How can a small helical protein grip a surface where oily side chains lie among polar and charged ones? That is the problem posed by this largely helical site on the pentacotripeptide-repeat region of a PRORP domain-containing protein from Brassica cretica. All structures and binding effects described here are computed estimates, and none has been tested by experiment.

Target sequence: MLEKGIRQSIDLSTDVVRLLFRSGQKDKAFLVVRLVYENGYLVKMEELIDFLCENRKLVDSAHRLVLFCLENNQMIDISRCNRVIEGLCKRKRHSEAFGLYNELVEIGKHQELSCHVVLRNALEAAGKLEEVKFMSKRMAVLDDCYGLKQGISS

Starting minibinder, 68 residues: EEERERREAEAEDEAAEEFADEFVSYLKEGPGGDVDEFFEEALDAFSDEQLDRLVVAIVRRIIELFNQ

This is the structural model for those sequences.
Amino acid sequence: MLEKGIRQSIDLSTDVVRLLFRSGQKDKAFLVVRLVYENGYLVKMEELIDFLCENRKLVDSAHRLVLFCLENNQMIDISRCNRVIEGLCKRKRHSEAFGLYNELVEIGKHQELSCHVVLRNALEAAGKLEEVKFMSKRMAVLDDCYGLKQGISS
Amino acid sequence: EEERERREAEAEDEAAEEFADEFVSYLKEGPGGDVDEFFEEALDAFSDEQLDRLVVAIVRRIIELFNQ
């Protein structure tokens, strides 16, 4: 009984947030997210992030939701974080993509090699040479670890 | 004039509360095909400040459901 009411209320809150984003009411959508959180609950963040990443104009809002989760120590699946980083790169929001990548690394979340390639290529296209050098060094460390494991198998 | 402004503010608050009641009822009844259309009417009818009040009223009602 009580659990059904909680689930229903989370579903309703998430629907309201989705409707507000779809209607171009981004600030009000975040107001709902914040109000629900202040009352001890969390809207379905991963569903909202997926929804927002389907529309290039809403990728910035997906990034903002990820940042909200990180600031409040809420778990997000790493694949959604990767999706947001890649979406920001497609929008040429390279500094923001790099910033999110580094925040995830700081909390121990390690992206897939494919995400590293996408981010480095985007930074290179943008002429961000310091960041490209940083990414290349990190990728080389990962590749060395993988190469050591392969050498052992022989 | 102050009285007129006060009455207008009270009417706006009542409108937001009534809309929030209808909206939450719509959502609770399950798949509502007209939810987007219903919300678009609010966007056309309410100012930005009134939409803030509507959002707060909706969330308050949803939070009350958490406590049932």

Each mutant carries replacements in the binder and is compared with the incumbent, the best design so far, from which it is made.

What does L27E do, given that Leu27 in the binder's first helix rests against target Leu12?

Prediction: The mutant scores below the incumbent. It has no reliable placement on the target, plausibly because a charged carboxylate is a poor partner for leucine.

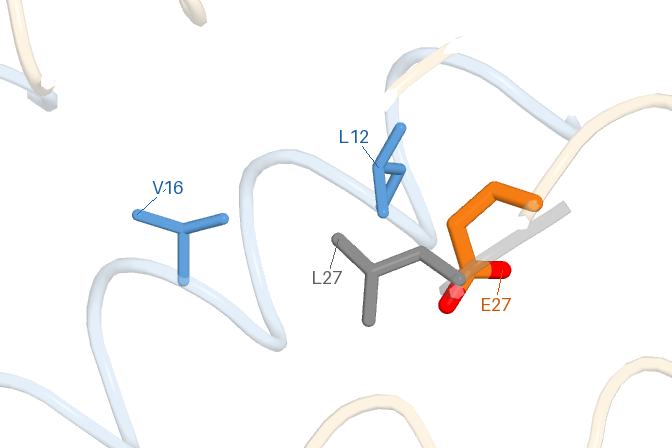
L27E beside target Leu12 and Val16, with the old side chain gray, the new one orange and target residues blue, as in all close-ups. Here and below, any dashes link polar atoms that lie close in one sampled model; the text counts only contacts that most of the models share.

Asp48 in the binder's third helix forms a salt bridge with target Lys28. How does D48G fare?

Prediction: Predicted affinity decreases, and the bound arrangement is uncertain. Glycine removes the charge and may also loosen the helix.

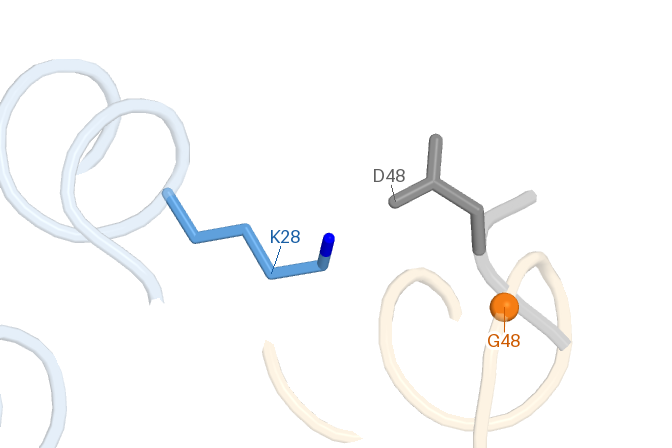
D48G with target Lys28.

Binder Ile62, also in the third helix, touches target Ser9, Leu12 and Ser13 and makes a backbone hydrogen bond to Ser9. What follows from I62P?

Prediction: The modelled interaction gets much weaker, with no dependable pose. Proline probably distorts the helix as well as giving up isoleucine's packing.

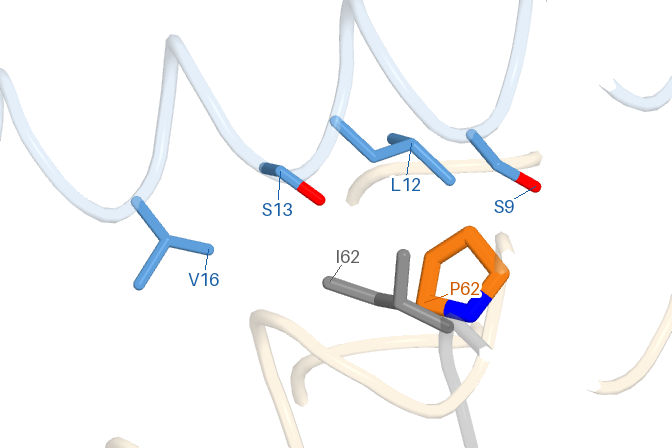
I62P, laid onto the incumbent's pose, with target Ser9, Leu12, Ser13 and Val16.

What happens with F39H, where Phe39 in the binder's second helix lies against target Leu20 and Ser23?

Prediction: This mutant is far inferior by the score and cannot be placed with confidence. A polar imidazole likely suits target Leu20 less well than a phenyl ring does.

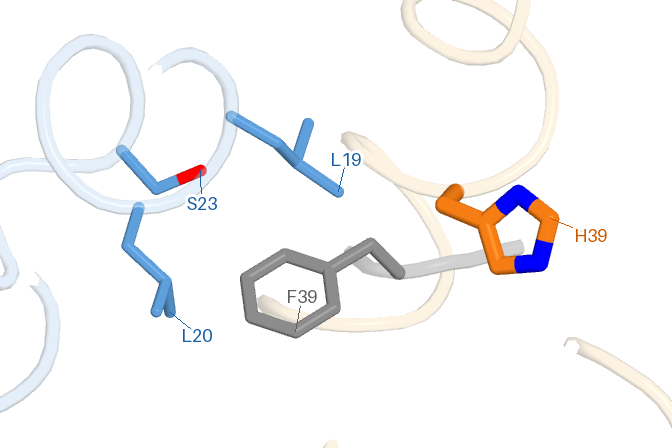
F39H with target Leu19, Leu20 and Ser23.

In the binder's third helix, Leu51 contacts target Lys28, while Val55 meets target Lys28 and Leu31. How does L51Y+V55W compare?

Prediction: Predicted affinity decreases sharply. No trustworthy complex emerges; the aromatic rings may be too bulky, although neither can be blamed individually.

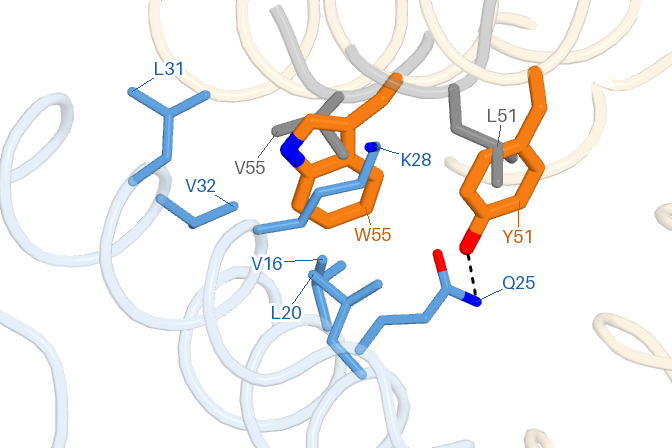
L51Y+V55W amid target residues including Lys28, Leu31 and Val32.

Binder Leu43 touches target Gln25 from the second helix, and Val59 meets target Val32 and Leu35 from the third. What is the effect of L43K+V59S?

Prediction: The pair is predicted to impair binding severely, and its contacts are unresolved. Polar serine facing two hydrophobic residues is a likely cost, but the lysine may contribute.

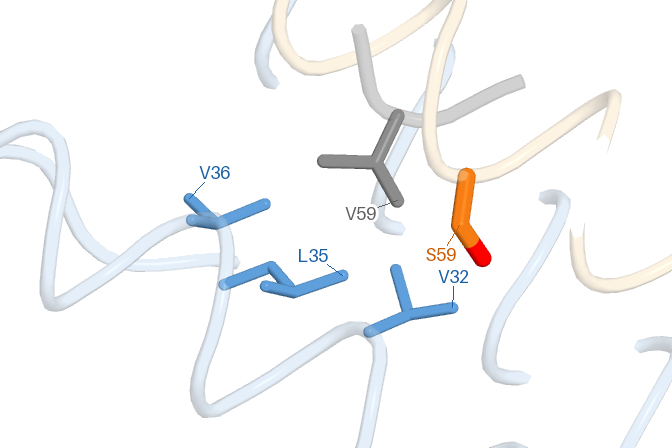
V59S with target Val32, Leu35 and Val36.

Phe23 in the binder's first helix covers target Val16 and Leu19, while Ile58 in the third only grazes that valine. Where does F23K+I58Q land?

Prediction: It scores far below the incumbent, without a convincing pose. Both replacements bring polar groups toward an oily patch, which may explain the loss.

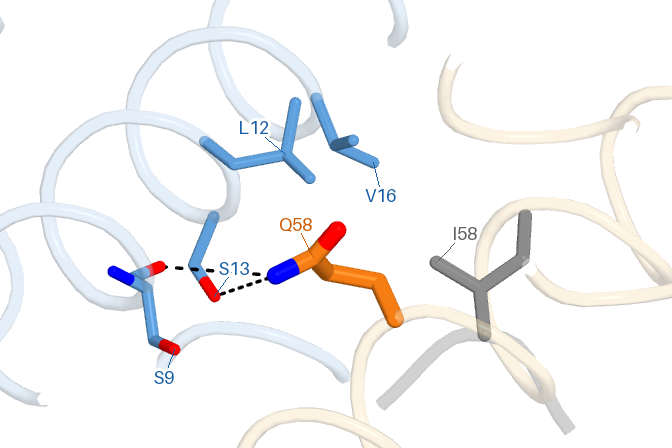
I58Q with target Ser9, Leu12, Ser13 and Val16.

Binder Asp36, in the second helix, touches target Leu19 and pairs with target Arg22; binder Leu51 leans on target Lys28. What does D36H+L51F bring?

Prediction: The modelled interaction gets far weaker and its geometry is unclear. Loss of the salt bridge, crowding by phenylalanine or both could be responsible.

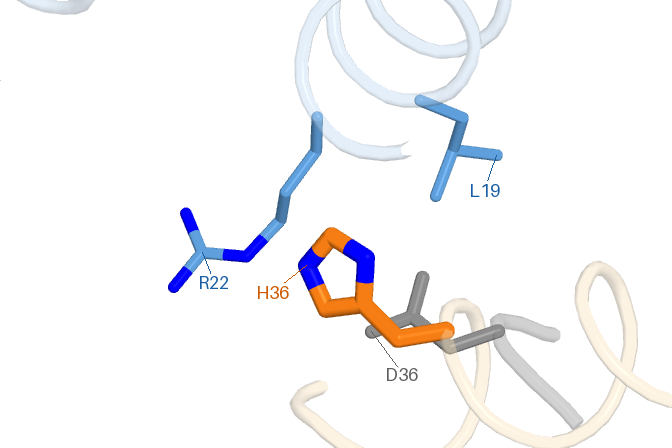
D36H with target Leu19 and Arg22.

What about D48Y+V59L, which changes the aspartate paired with target Lys28 and the valine facing target Val32 and Leu35?

Prediction: There is a large decrease in predicted affinity, with no reliable docking. The charge is lost as in D48G, and either larger side chain might add a steric cost.

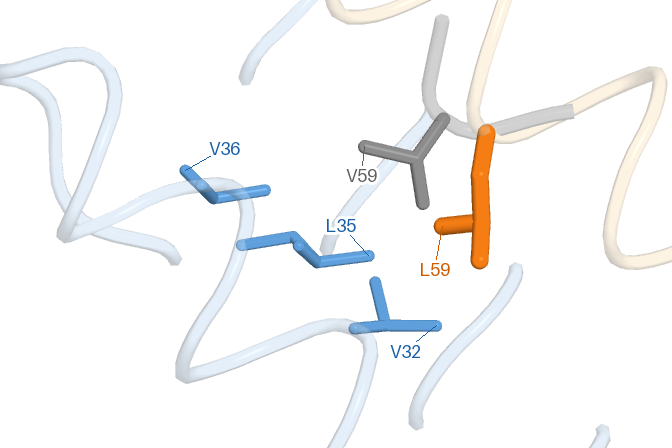
V59L with target Val32, Leu35 and Val36.

How does F39L perform, replacing the binder ring that contacts target Leu20 and Ser23?

Prediction: The mutant is inferior by the score, so the starting design remains the incumbent. The pose is too uncertain to explain why, though the penalty is milder than with histidine, perhaps because leucine is still hydrophobic.

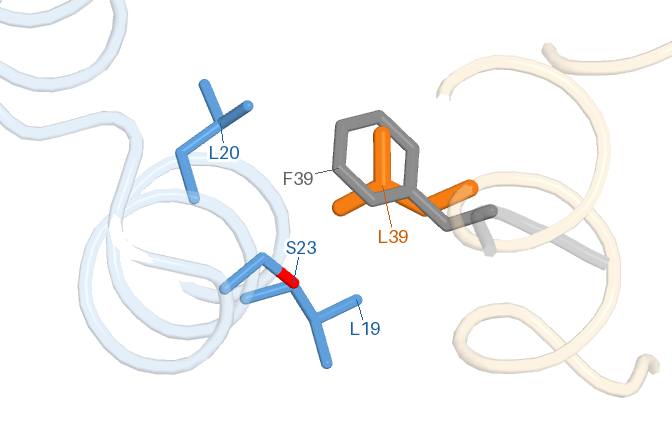
F39L with target Leu19, Leu20 and Ser23.

Near the end of the third helix, binder Phe66 contacts target Ile6, Ser9, Ile10 and Tyr41, with a backbone hydrogen bond to Ser9. What does F66A do?

Prediction: Predicted affinity increases greatly, and this mutant becomes the incumbent. Ala66 keeps the hydrogen bond and still touches target Ile6 and Tyr41. Binder Ile63 now reaches Tyr41 too, and binder Asp52 gains packing against target Lys28. Despite its contacts, the ring may have kept the helix from settling closely against the target.

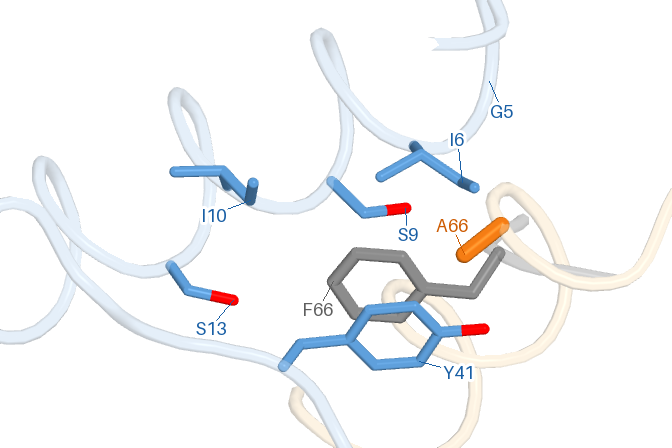
F66A with target residues including Ile6, Ser9, Ile10 and Tyr41.

Next door, binder Leu65 only brushes target Gly5, Gln8, Ser9 and Leu12. What comes of L65K?

Prediction: The score is about level, and the incumbent stays. Lys65 finds no lasting partner and may point into water, while binder Ile62 loses its contact with target Ser13.

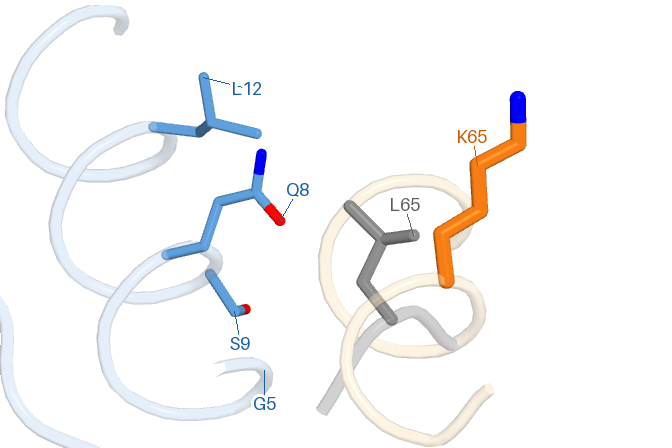
L65K with target Gly5, Gln8, Ser9 and Leu12.

In the incumbent, Asp36 touches target Leu19 and Arg22, forming a salt bridge with the latter, and Phe39 meets target Leu19, Leu20 and Ser23. How does D36E+F39L fare?

Prediction: The pair is predicted to improve binding and is carried forward. Glu36 retains the salt bridge and the contact with target Leu19, and Leu39 lies against target Leu19 and Leu20, while binder Phe23 loses touch with Leu19. A longer acid beside a smaller hydrophobe may fit more comfortably. Because F39L alone scores below the starting design, its effect may depend on Glu36, Ala66 or both, and neither new replacement can take sole credit.

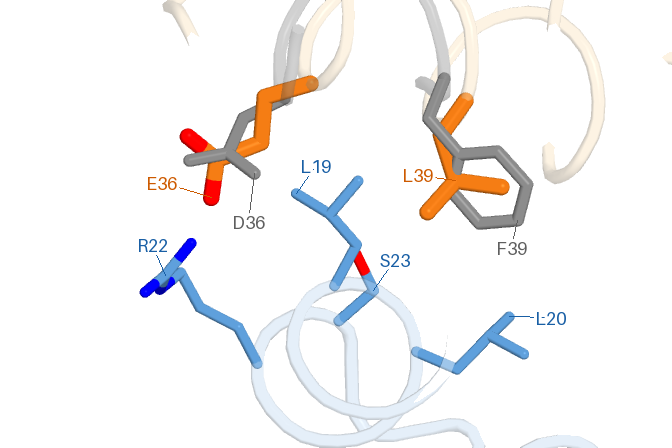
D36E+F39L with target Leu19, Leu20, Arg22 and Ser23.

What is the effect of R60Q, at a third-helix position with no persistent target contact?

Prediction: Predicted affinity is essentially unchanged, and the replacement is not kept. Gln60 also lacks a partner, which probably explains the indifference.

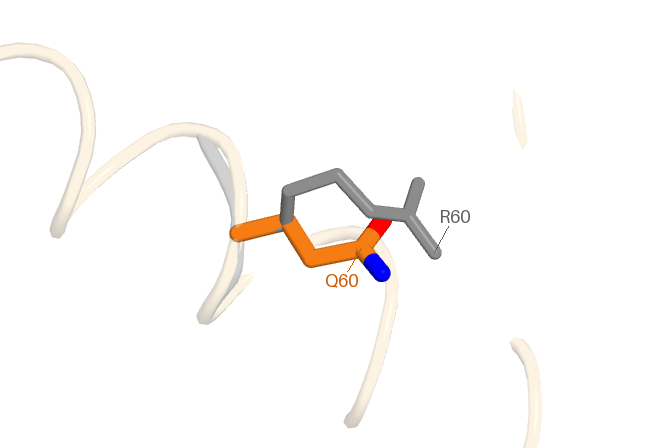
R60Q, with no target residue near enough to be drawn.

Binder Val55 now contacts target Lys28, Leu31 and Val32, and Asn67, at the end of the same helix, skims target Tyr41. How does V55L+N67K compare?

Prediction: It roughly ties with the incumbent, which stays. Leu55 trades target Leu31 for Leu20, Lys67 holds no stable contact, and binder Val35 picks up target Leu19. Position 55 seems able to accommodate a slightly larger aliphatic group.

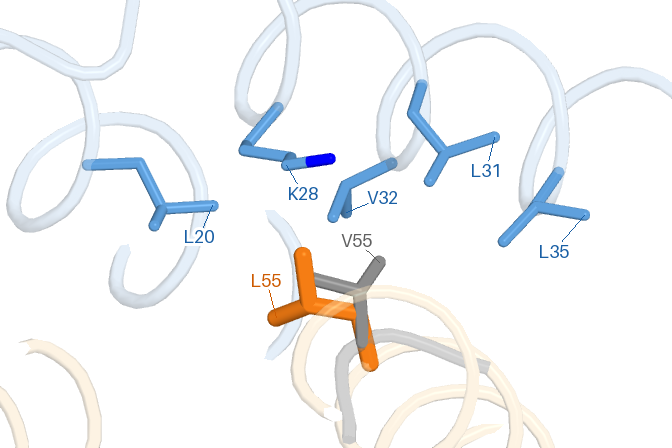
V55L with target Leu20, Lys28, Leu31, Val32 and Leu35.

Binder Ile62 still sits against target Ser9, Leu12 and Ser13. What happens with I62A?

Prediction: The modelled interaction gets much weaker. Ala62 keeps its packing and backbone hydrogen bond with target Ser9 but no longer reaches Leu12 or Ser13. Binder Ala66 loses its own hydrogen bond to Ser9, although binder Val59 gains target Val36. Isoleucine's bulk probably anchors this end of the helix.

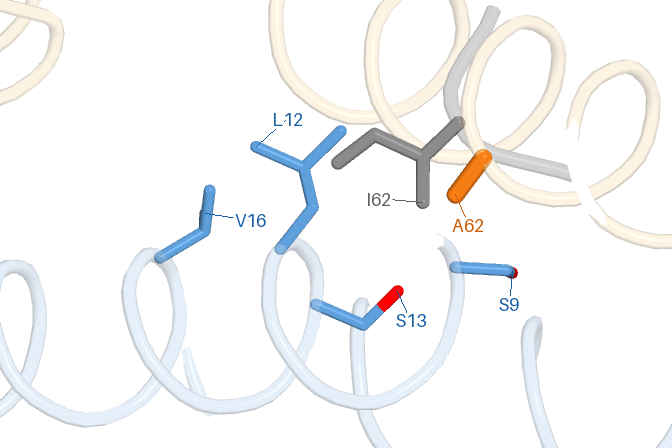
I62A with target Ser9, Leu12, Ser13 and Val16.

Gly32 in a binder loop has no regular partner, whereas Glu40 in the second helix hydrogen-bonds to target Ser23. Where does G32H+E40K land?

Prediction: It scores about the same and is not adopted. Neither new residue engages the target consistently, suggesting that the hydrogen bond contributes little.

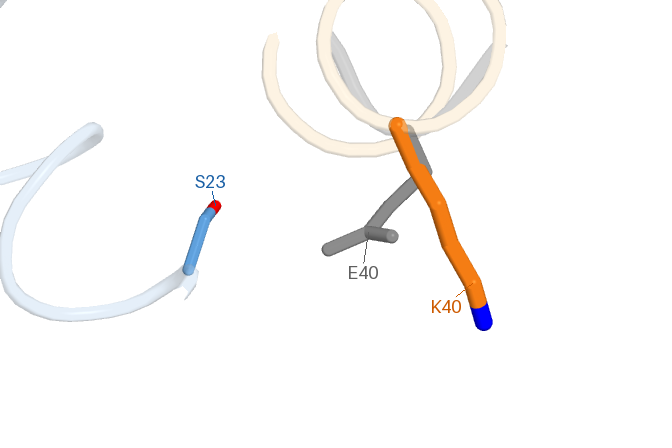
E40K with target Ser23.

What does L65V do, now that binder Leu65 rests on target Gln8?

Prediction: Predicted binding hardly shifts, leaving the incumbent in place. Val65 touches target Gln8 and Leu12, and binder Leu27, Ile58 and Val59 gain target Asp15, Val16 and Val36, respectively. Losses may offset these gains: binder Ile62 gives up its hydrogen bond to target Ser9 and its contact with Ser13, and binder Ala66 leaves target Ile6.

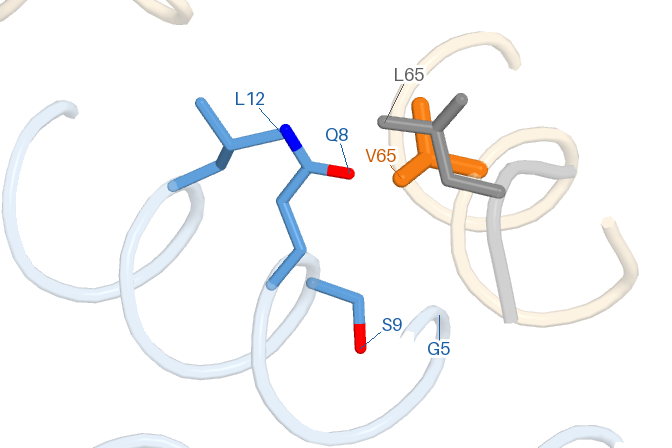
L65V with target Gly5, Gln8, Ser9 and Leu12.

Lys28 in the binder's first helix lightly contacts target Gln8 and Leu12, while binder Gly32 has no fixed partner. What follows from K28R+G32H?

Prediction: The mutant scores below the incumbent. Arg28 settles against target Leu12, His32 grazes target Asp15, and binder Val59 gains target Val36. However, binder Ile62 loses target Ser13 and binder Leu65 loses target Gln8. These mixed changes do not clearly explain the decline.

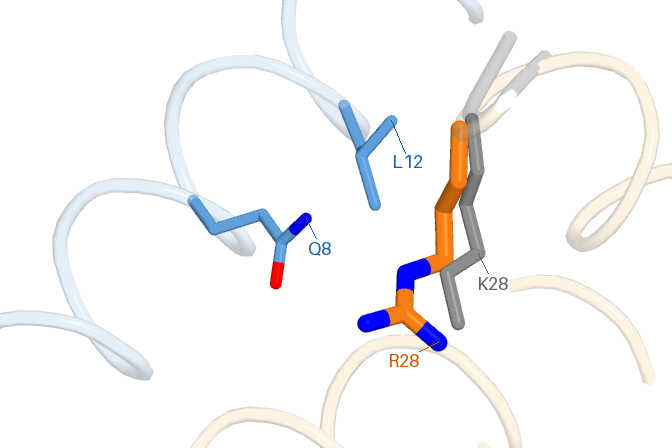
K28R with target Gln8 and Leu12.

The best design overall carries D36E+F39L+F66A. It scores far above the starting design, and its interface is modelled with confidence.

Final sequence: EEERERREAEAEDEAAEEFADEFVSYLKEGPGGDVEEFLEEALDAFSDEQLDRLVVAIVRRIIELANQ

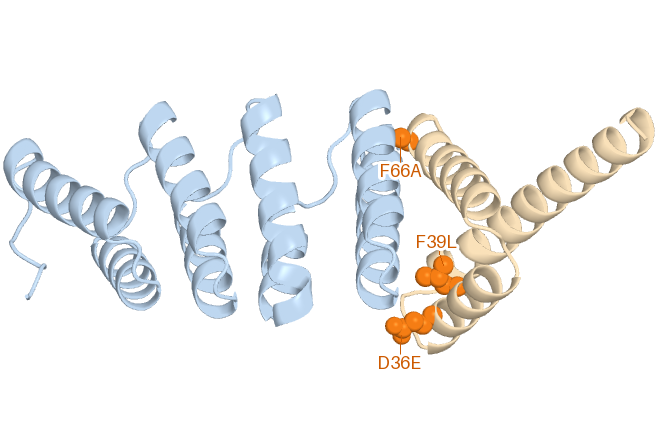
The final complex, with the target pale blue, the binder pale orange and the side chains that differ from the start as orange spheres.

The predictions favor a binder whose third helix lays aliphatic side chains along the target: Leu51, Val55, Val59, Ile63 and especially Ile62, which faces target Ser9, Leu12 and Ser13. At position 66 they strongly prefer small alanine to phenylalanine. Binder Leu27 and Leu39 cover the target's leucines, though Leu39 is favored only in the company of Glu36 and Ala66. Acids complete the interface, with binder Glu36 pairing with target Arg22, and binder Asp48 and Asp52 with target Lys28.

Binder positions 40, 60, 65 and 67 appear tolerant of the replacements tried. The predictions argue against placing polar or charged groups on the hydrophobic patches, removing the acids at 36 or 48, and putting proline or alanine at 62. On the evidence of paired replacements only, they also disfavor aromatic bulk at 51 and 55.